How does a small protein grip a surface where greasy side chains sit right beside charged ones? It has to cover nonpolar atoms without leaving polar groups stranded away from water. That is the problem posed by a largely helical site on our target, a BFN domain-containing protein from Bacillota (possibly just one domain of it). The binder is a nanobody, and its three variable loops are called CDR1, CDR2 and CDR3.

Target sequence: MRISLLSIEGKTYPLVFSLNAAEQIEDEYIPVTKMVDCLLEPEKFKKNSISLVKDIVYIMICEGIRYCTRKEIKQQDGKELILDIPDKESLYEDIGYEDSGILTEAMYSTLVKSKKKESTTK

Starting nanobody: QGQLVESGGGLVQPGGSLRLSCADAGDISRAFFMAWYRQAPGKERELVARILSEGSILYADFVKGRFTISRDNAKSTLYLQMNSLKPEDTAMYYCARYDFGWGSELYWGQGTRVTVSA

This is the structural model for those sequences.
């Protein structure tokens, strides 16, 4: 399973896009096939785009923490990982609107790492 | 605020080739996507090709395999190789950048003119 990293205020969280994460996202939010469209055309999702991305990233973090705990992965790329499930509301308190790109990039990178097969021209 | 500078436009015969370049003062590898758009006189600006940060490419239907988008992250430069040019490809060609984040907008270069005529 490929792991993405998200660092917030010096804390580094693992993210994965597991089948369980995909199921949760499809059951409660949007089809997996629309996840990239949500990022490319945010105006189509304007009413929910911030909440949607925050919720999807939270699911990916929780699955990342469960994966790393089970596999005993305590650090990645020289950074110690947070392995306690964070509180969803407090997780994002220190991210300003201008810095929202770290969340959208984390979601995209995590999804792309799960889909390695069809997109690369280099 | 970054700057995008296009080059490589010019006058070319039908069937000819041109290679457009777009130098990005910012780090091109950090953009969500880079793209080429074009605008013919009296028409709306339209997508030609788009490349996402992981490498996925989308071409407009009118491209029909004639154009190839690519990039060189080390040089922070986006390219458009244009082959088998037709008179209807005559337009101003614009480089565009789209960053991650809420409220992101396309950021445009000044454009380079391509004229295809006998």
């Amino acid at each position: 399973m490929r792991i993405s990293l998200l660092s917030i205020e010096g804390k580094t969280y693992p993210l994965v896009f597991s089948l369980n994460a995909a199921e949760q996202i499809e059951d409660e939010y949007i089809p997996v096939t629309k996840m990239v469209d949500c990022l490319l055309e945010p105006e189509k999702f304007k009413k929910n785009s911030i909440s949607l991305v925050k919720d999807i990233v939270y699911i990916m973090i929780c699955e990342g923490i469960r994966y790393c705990t089970r596999k005993e992965i305590k650090q990645q790329d020289g950074k110690e990982l947070i392995l306690d499930i964070p509180d969803k509301e407090s997780l994002y308190e220190d991210i300003g609107y201008e810095d929202s790109g770290i969340l959208t990039e984390a979601m995209y990178s995590t999804l792309v790492k799960s889909k390695k097969k069809e997109s690369t021209t280099k | 605020q970054g700057q995008l500078v296009e080059s490589g436009g010019g006058l070319v015969q039908p069937g000819g080739s041109l290679r457009l370049s777009c130098a990005d003062a910012g780090d091109i590898s950090r953009a969500f996507f880079m793209a080429w758009y074009r605008q013919a006189p009296g028409k709306e600006r339209e997508l030609v090709a788009r490349i996402l940060s992981e490498g996925s490419i989308l071409y407009a239907d009118f491209v029909k395999g004639r154009f190839t988008i690519s990039r060189d992250n080390a040089k922070s430069t986006l390219y458009l190789q244009m082959n088998s040019l037709k008179p209807e490809d005559t337009a101003m060609y614009y480089c565009a950048r789209y960053d991650f984040g809420w409220g992101s907008e396309l950021y445009w270069g000044q454009g380079t003119r391509v004229t295809v005529s006998a």

Every structure and effect on binding here is a model's presumably reasonable guess, not a measurement. Residues are numbered sequentially along each chain, with no antibody numbering scheme. Each design mutates the best nanobody so far, called the current lead.

## Design 1: L52E

Problem: The binder's L52, in CDR2, rests against target L40 and Y108. True or false: L52E would outperform the starting nanobody in predicted binding.

Solution: False, the two are predicted to tie, so leucine stays. Glutamate hydrogen-bonds to target Y108 but gives up the leucine's packing, and the gain may simply cancel the loss.

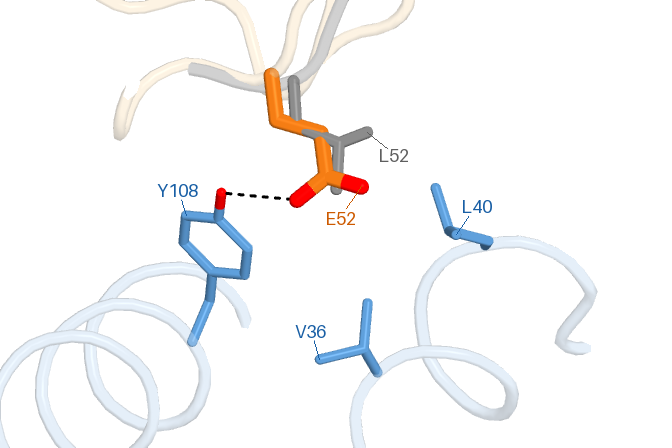
L52E beside target V36, L40 and Y108, with the old side chain gray, the new one orange and target residues blue. Each close-up shows one of several predicted models, with close polar atoms joined by dashes; the text goes by what most predictions agree on, which may be fewer bonds.

## Design 2: W102I

Problem: In CDR3, W102 touches target I50, V53, Y97, S100, L103 and T104. Could W102I give the binder a tighter modelled hold?

Solution: Yes, a tighter hold is predicted, and this becomes the current lead. Isoleucine still meets target I50, V53 and S100, and the backbone hydrogen bond to S100 survives. It touches less, but perhaps fits this nonpolar patch more comfortably than a bulky indole.

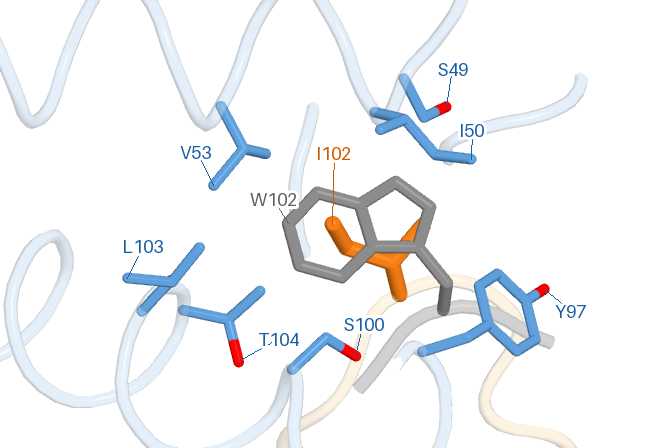
W102I among target I50, V53, Y97 and S100.

## Design 3: G101K

Problem: The binder's G101, in CDR3, hydrogen-bonds through its backbone to target T104. Is the G101K variant predicted to bind less well than the current lead?

Solution: Yes, less well, so glycine stays. Lysine reaches target Y97 and forms a salt bridge with E98, but the nanobody shifts, and binder F100 takes over the bond to target T104. The loop may need glycine's small size or flexibility.

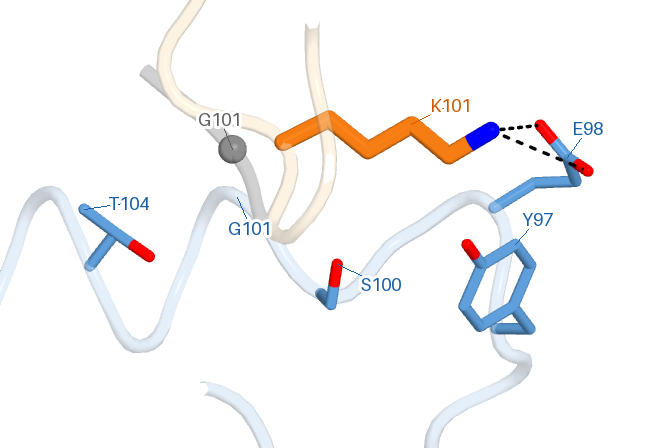
G101K near target Y97, E98 and T104.

## Design 4: L52I

Problem: In the current lead, binder L52 leans on target Y108. Does the L52I variant hold on more tightly in the model?

Solution: Seemingly not; its predicted grip stays similar, and the mutation is dropped. Isoleucine touches target L40 and Y108 as the nanobody repositions. The two equally sized, greasy side chains probably do much the same job.

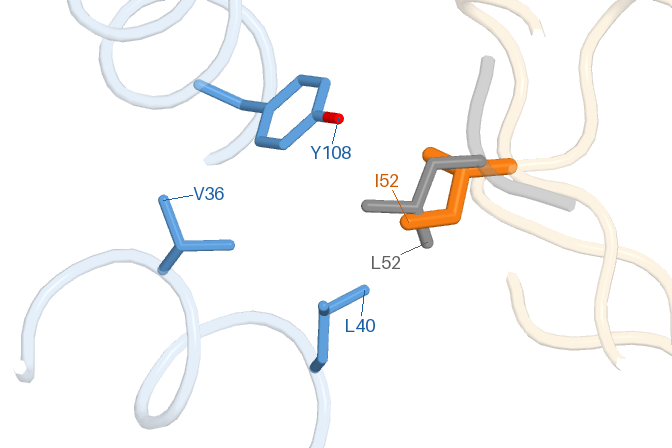
L52I beside target V36, L40 and Y108.

## Design 5: F100P

Problem: F100, in CDR3, lies across target G101, T104, E105 and Y108. True or false: F100P would beat the current lead in computed binding.

Solution: False, it is predicted to underperform. Proline keeps only target G101 and E105, and the binding position shifts. Its short ring likely cannot span the helix as phenylalanine does, and it also constrains the backbone.

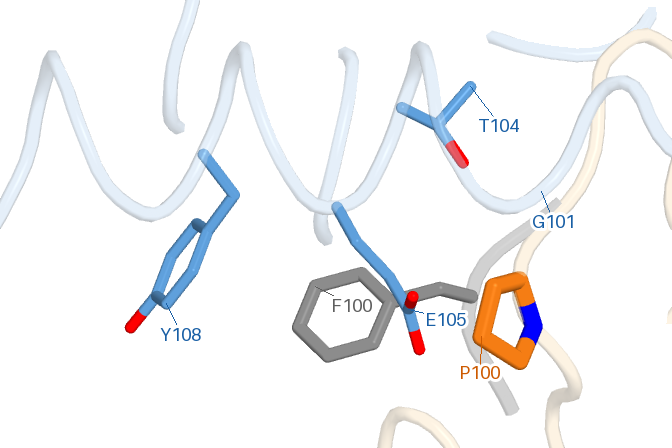
F100P against target G101, T104, E105 and Y108.

## Design 6: F32T

Problem: F32, in CDR1, nestles against target L39, L40 and Y108. Could F32T tighten the predicted hold?

Solution: No, the expected hold is far looser. The model cannot place this variant reliably, so there are no new contacts to read. Small, polar threonine plausibly covers too little of this hydrophobic patch.

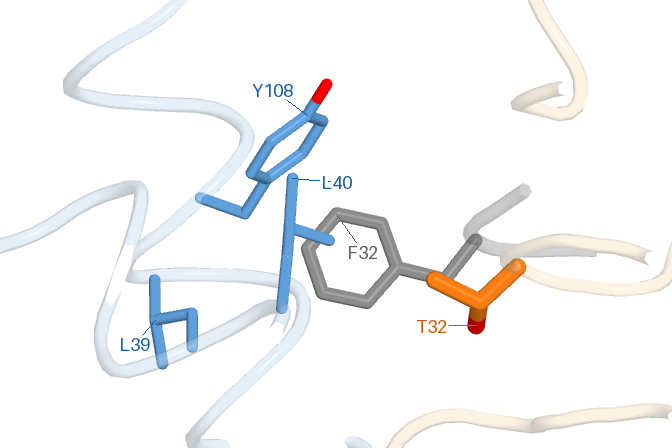
The F32T site with target L39, L40 and Y108.

## Design 7: Y98R

Problem: Y98, in CDR3, only grazes target L39, L40 and P42. Is the Y98R variant expected to bind less well than the current lead?

Solution: No, about as well, and the lead is unchanged. Arginine hydrogen-bonds to the backbone of target L40, lies against P42 and forms a salt bridge with E43. The cost of stripping water from those charges may offset the new bonds.

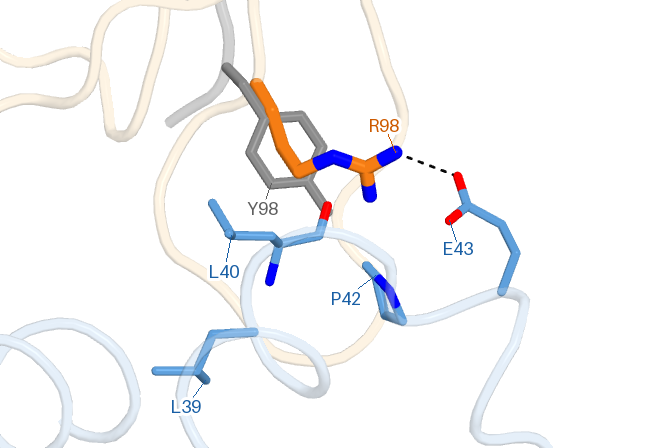
Y98R near target L40, P42 and E43.

## Design 8: F100R

Problem: Binder F100 covers a stretch of target helix that includes the acidic E105. Does the F100R variant hold on more tightly in the model?

Solution: Seemingly not; its predicted grip loosens sharply, and no dependable binding arrangement emerges. A nearby opposite charge is apparently not enough to let a flexible arginine replace a flat, nonpolar ring.

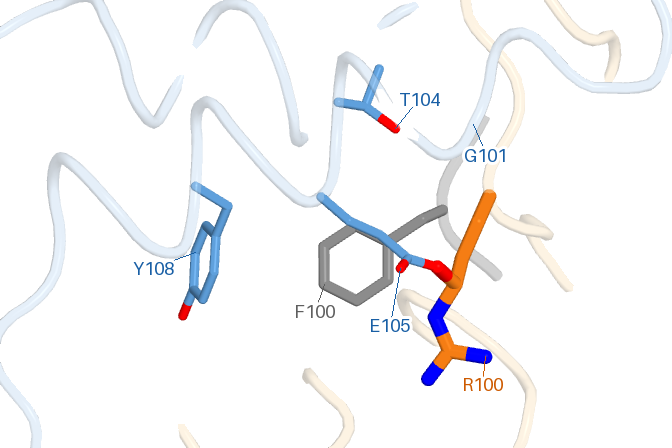
The F100R site with target G101, T104, E105 and Y108.

## Design 9: E54D

Problem: E54, in CDR2, touches target Y108 and V112. True or false: E54D would outperform the current lead in predicted binding.

Solution: False, the model has them level, and glutamate stays. The shorter aspartate touches and hydrogen-bonds to target Y108 but loses V112, which looks like an even trade.

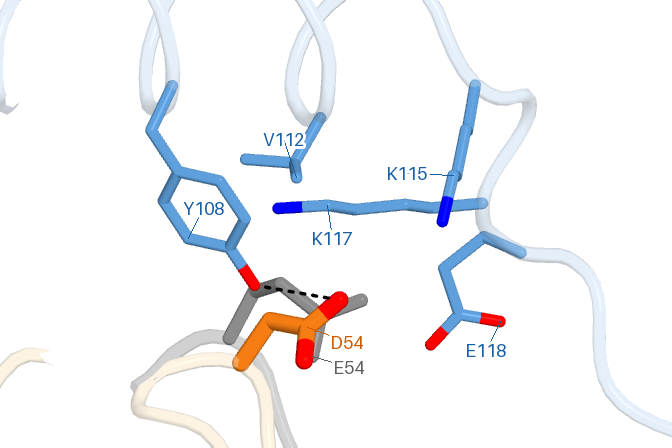
E54D near target Y108, V112 and K115.

## Design 10: S53I

Problem: S53, in CDR2, just brushes target Y108. Could S53I give the binder a tighter computed hold?

Solution: Yes, the predicted hold tightens, and S53I joins the current lead. The contacts do not explain why: isoleucine also only brushes target Y108, while binder L52 and E54 lose their packing against target Y108 and V112, respectively.

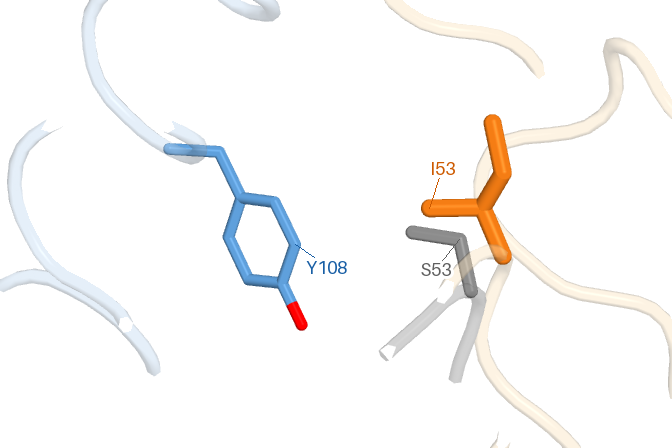
S53I beside target Y108.

## Design 11: Y98R

Problem: With I53 in the binder, its Y98 now rests on target P42. Is Y98R predicted to bind less well in this setting?

Solution: No, just as well, so tyrosine stays. Arginine again engages the target's L40 backbone, P42 and E43. Extra polar bonds may add little when water could satisfy the same groups.

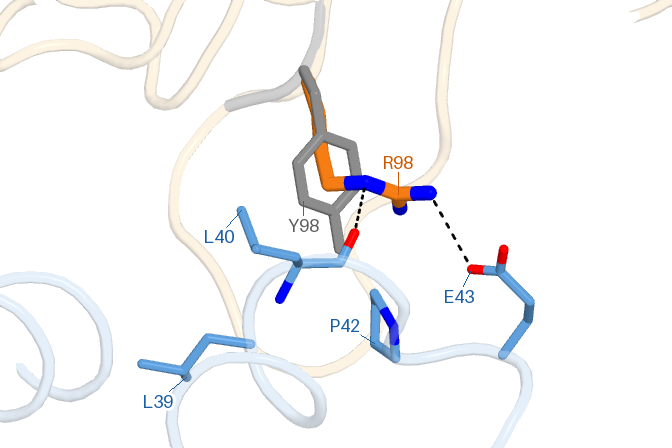
Y98R alongside target L39, L40, P42 and E43.

## Design 12: F100Y

Problem: F100Y adds a single hydroxyl to the binder ring covering target G101, T104, E105 and Y108. Does this variant hold on more tightly in the model?

Solution: Seemingly not; its predicted grip is far weaker, and its placement is uncertain. The tip of the ring may have no room for a hydroxyl, or no partner to bond with it.

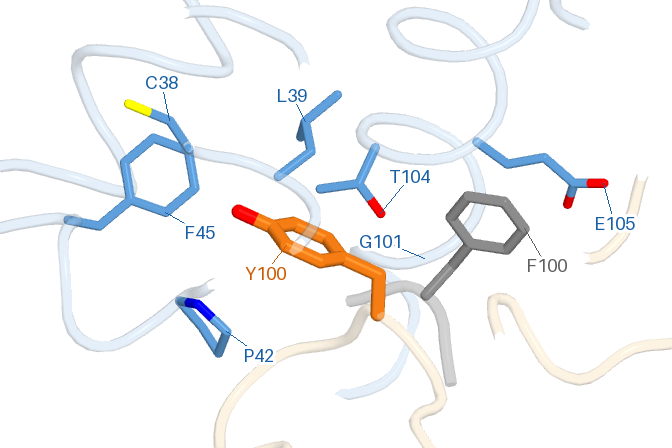
F100Y, overlaid on the earlier design's pose, near target C38, L39, P42, F45 and T104.

## Design 13: F32W

Problem: Binder F32 still sits against target L39, L40 and Y108. True or false: F32W would surpass the current lead in modelled binding.

Solution: False, it is expected to fall short. Tryptophan keeps those partners and adds target T104, so lost contacts are not the explanation. The larger ring may crowd the patch.

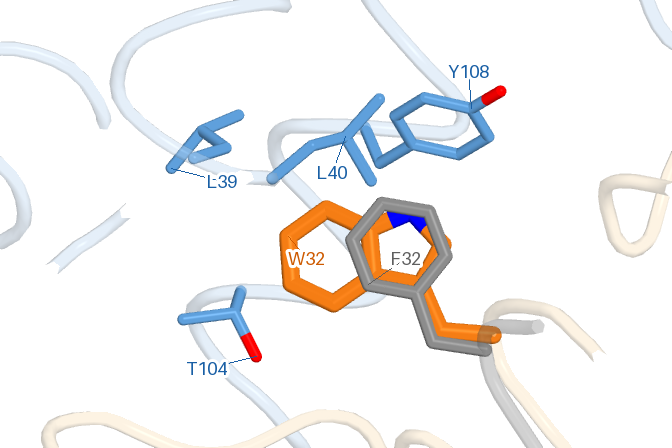
F32W among target L39, L40, T104 and Y108.

## Design 14: R50W

Problem: R50, in CDR2, makes only glancing contact with target L40. Could R50W strengthen the predicted hold?

Solution: No, the computed hold is much looser. Tryptophan settles against target L40, and binder L52 regains target Y108, so the contacts leave the drop unexplained. Arginine might help support the nanobody's own loops.

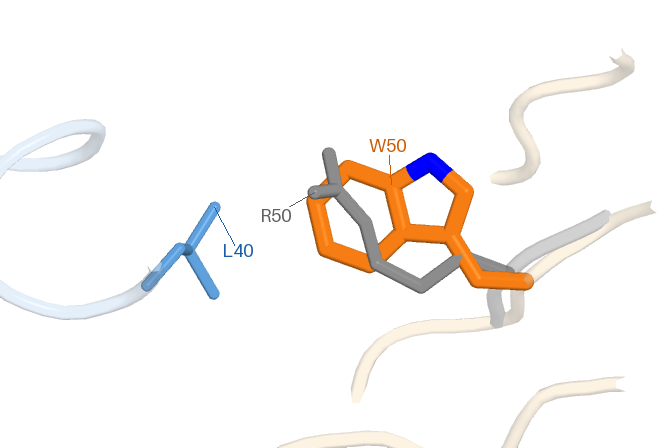
R50W next to target L40.

## Design 15: F100T

Problem: F100T puts a small, branched side chain where the binder's ring meets target G101, T104, E105 and Y108. Is this variant predicted to bind less well than the current lead?

Solution: Yes, far less well, and the model finds no trustworthy placement. With proline, arginine and tyrosine also falling behind, this spot seems to need both phenylalanine's shape and its lack of polarity.

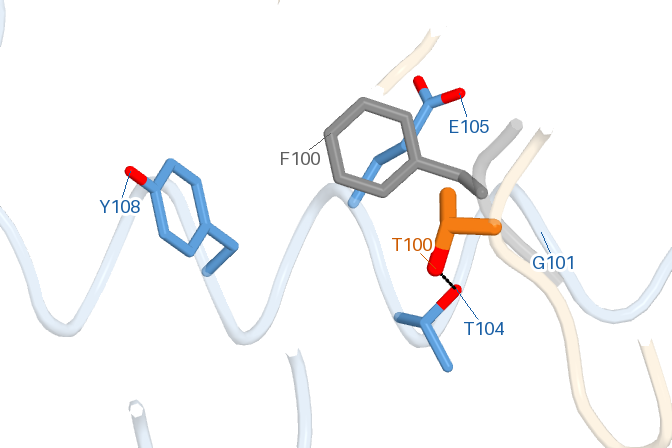
The F100T site with target G101, T104, E105 and Y108.

## Design 16: F32L, L52E, L58Y and Y98R

Problem: Binder F32 contacts target L39, L40 and Y108, while binder L52 now only skims the last two. L58, in CDR2, has no lasting target contact, and binder Y98 rests on target P42. Does combining F32L, L52E, L58Y and Y98R give a tighter modelled grip?

Solution: Seemingly yes; predicted binding improves, and all four enter the current lead. Binder L32 keeps phenylalanine's partners, and E52 lies against target L40 and Y108, hydrogen-bonding to the latter. Binder R98 engages target L40, P42 and E43 as before, while binder Y58 finds no steady partner. Binder E54 also regains target V112.

No single mutation can take the credit. L52E and Y98R only tied when tried alone in earlier leads, and the other two are never tried separately.

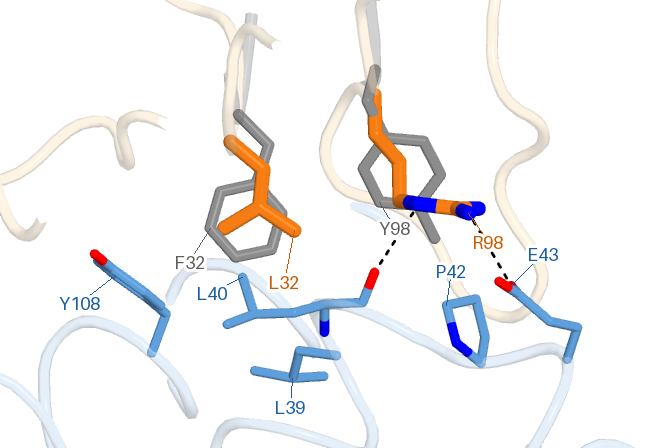
F32L and Y98R with target L39, L40, P42, E43 and Y108.

## Design 17: L32Y, F33V, G101N and S104T

Problem: In CDR1, L32 touches target L39, L40 and Y108, and its neighbor F33 touches target L40. In CDR3, G101 bonds to target T104, and S104 grazes target P42. True or false: L32Y, F33V, G101N and S104T together would outperform the current lead in predicted binding.

Solution: False, the variant is predicted to do far worse, with no reliable structure for the complex. The cause cannot be isolated, though the earlier F32W and G101K results make L32Y and G101N plausible suspects.

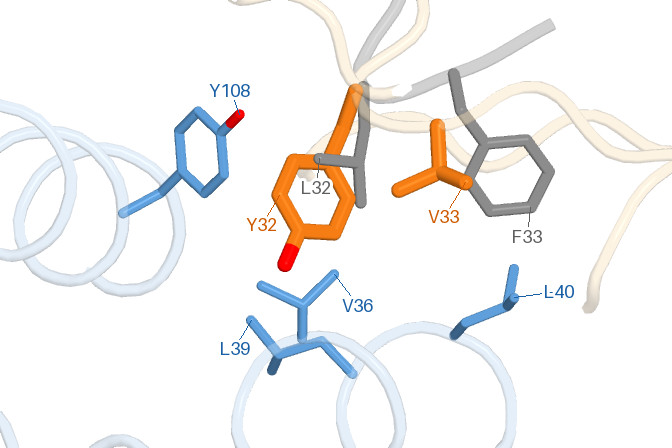
The L32Y and F33V sites with target V36, L39, L40 and Y108.

## Design 18: G55S

Problem: G55, in CDR2, has no consistent contact with the target. Could G55S give the binder a tighter predicted hold?

Solution: No, the modelled hold stays similar, and glycine remains. Serine just reaches target K115, while binder E54 picks up target S114 and a hydrogen bond to the K115 backbone. These peripheral contacts may be too exposed to matter.

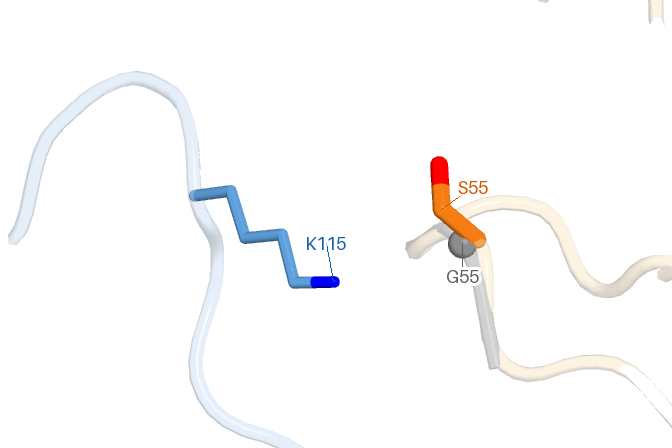
G55S near target K115.

## What this target wants

The best design overall is design 16, which carries F32L, L52E, S53I, L58Y, Y98R and W102I. It is predicted to bind far better than the starting nanobody, with a confidently modelled interface.

Final sequence: QGQLVESGGGLVQPGGSLRLSCADAGDISRALFMAWYRQAPGKERELVARIEIEGSIYYADFVKGRFTISRDNAKSTLYLQMNSLKPEDTAMYYCARRDFGIGSELYWGQGTRVTVSA

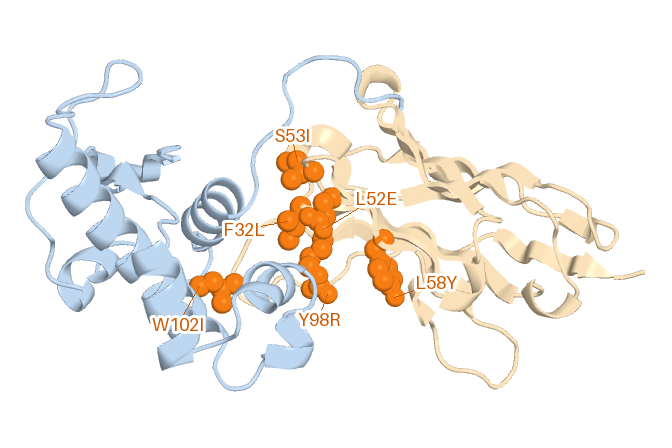
The whole final complex, with the target pale blue, the binder pale orange and the side chains that differ from the start as orange spheres.

The predictions favor a nonpolar core of well-fitted side chains. In CDR3, that means phenylalanine at 100 across the target helix, glycine at 101 with its backbone bonded to target T104, and isoleucine over tryptophan at 102, against target I50 and V53. In CDR1, leucine or phenylalanine at 32 covers target L39, L40 and Y108, with binder F33 alongside.

Around that core, the predictions allow more choice. Binder position 52 accepts leucine, isoleucine or glutamate, 54 accepts either acid, and 98 accepts tyrosine or an arginine paired with target E43. Isoleucine is favored over serine at binder position 53 and rests on target Y108 in the final complex, although its original gain is unexplained.

The predictions disfavor every tested replacement of binder F100, along with lysine at 101, threonine at 32, and tryptophan at 32 or 50. On this surface, they appear to reward fit more than extra bulk or an added salt bridge.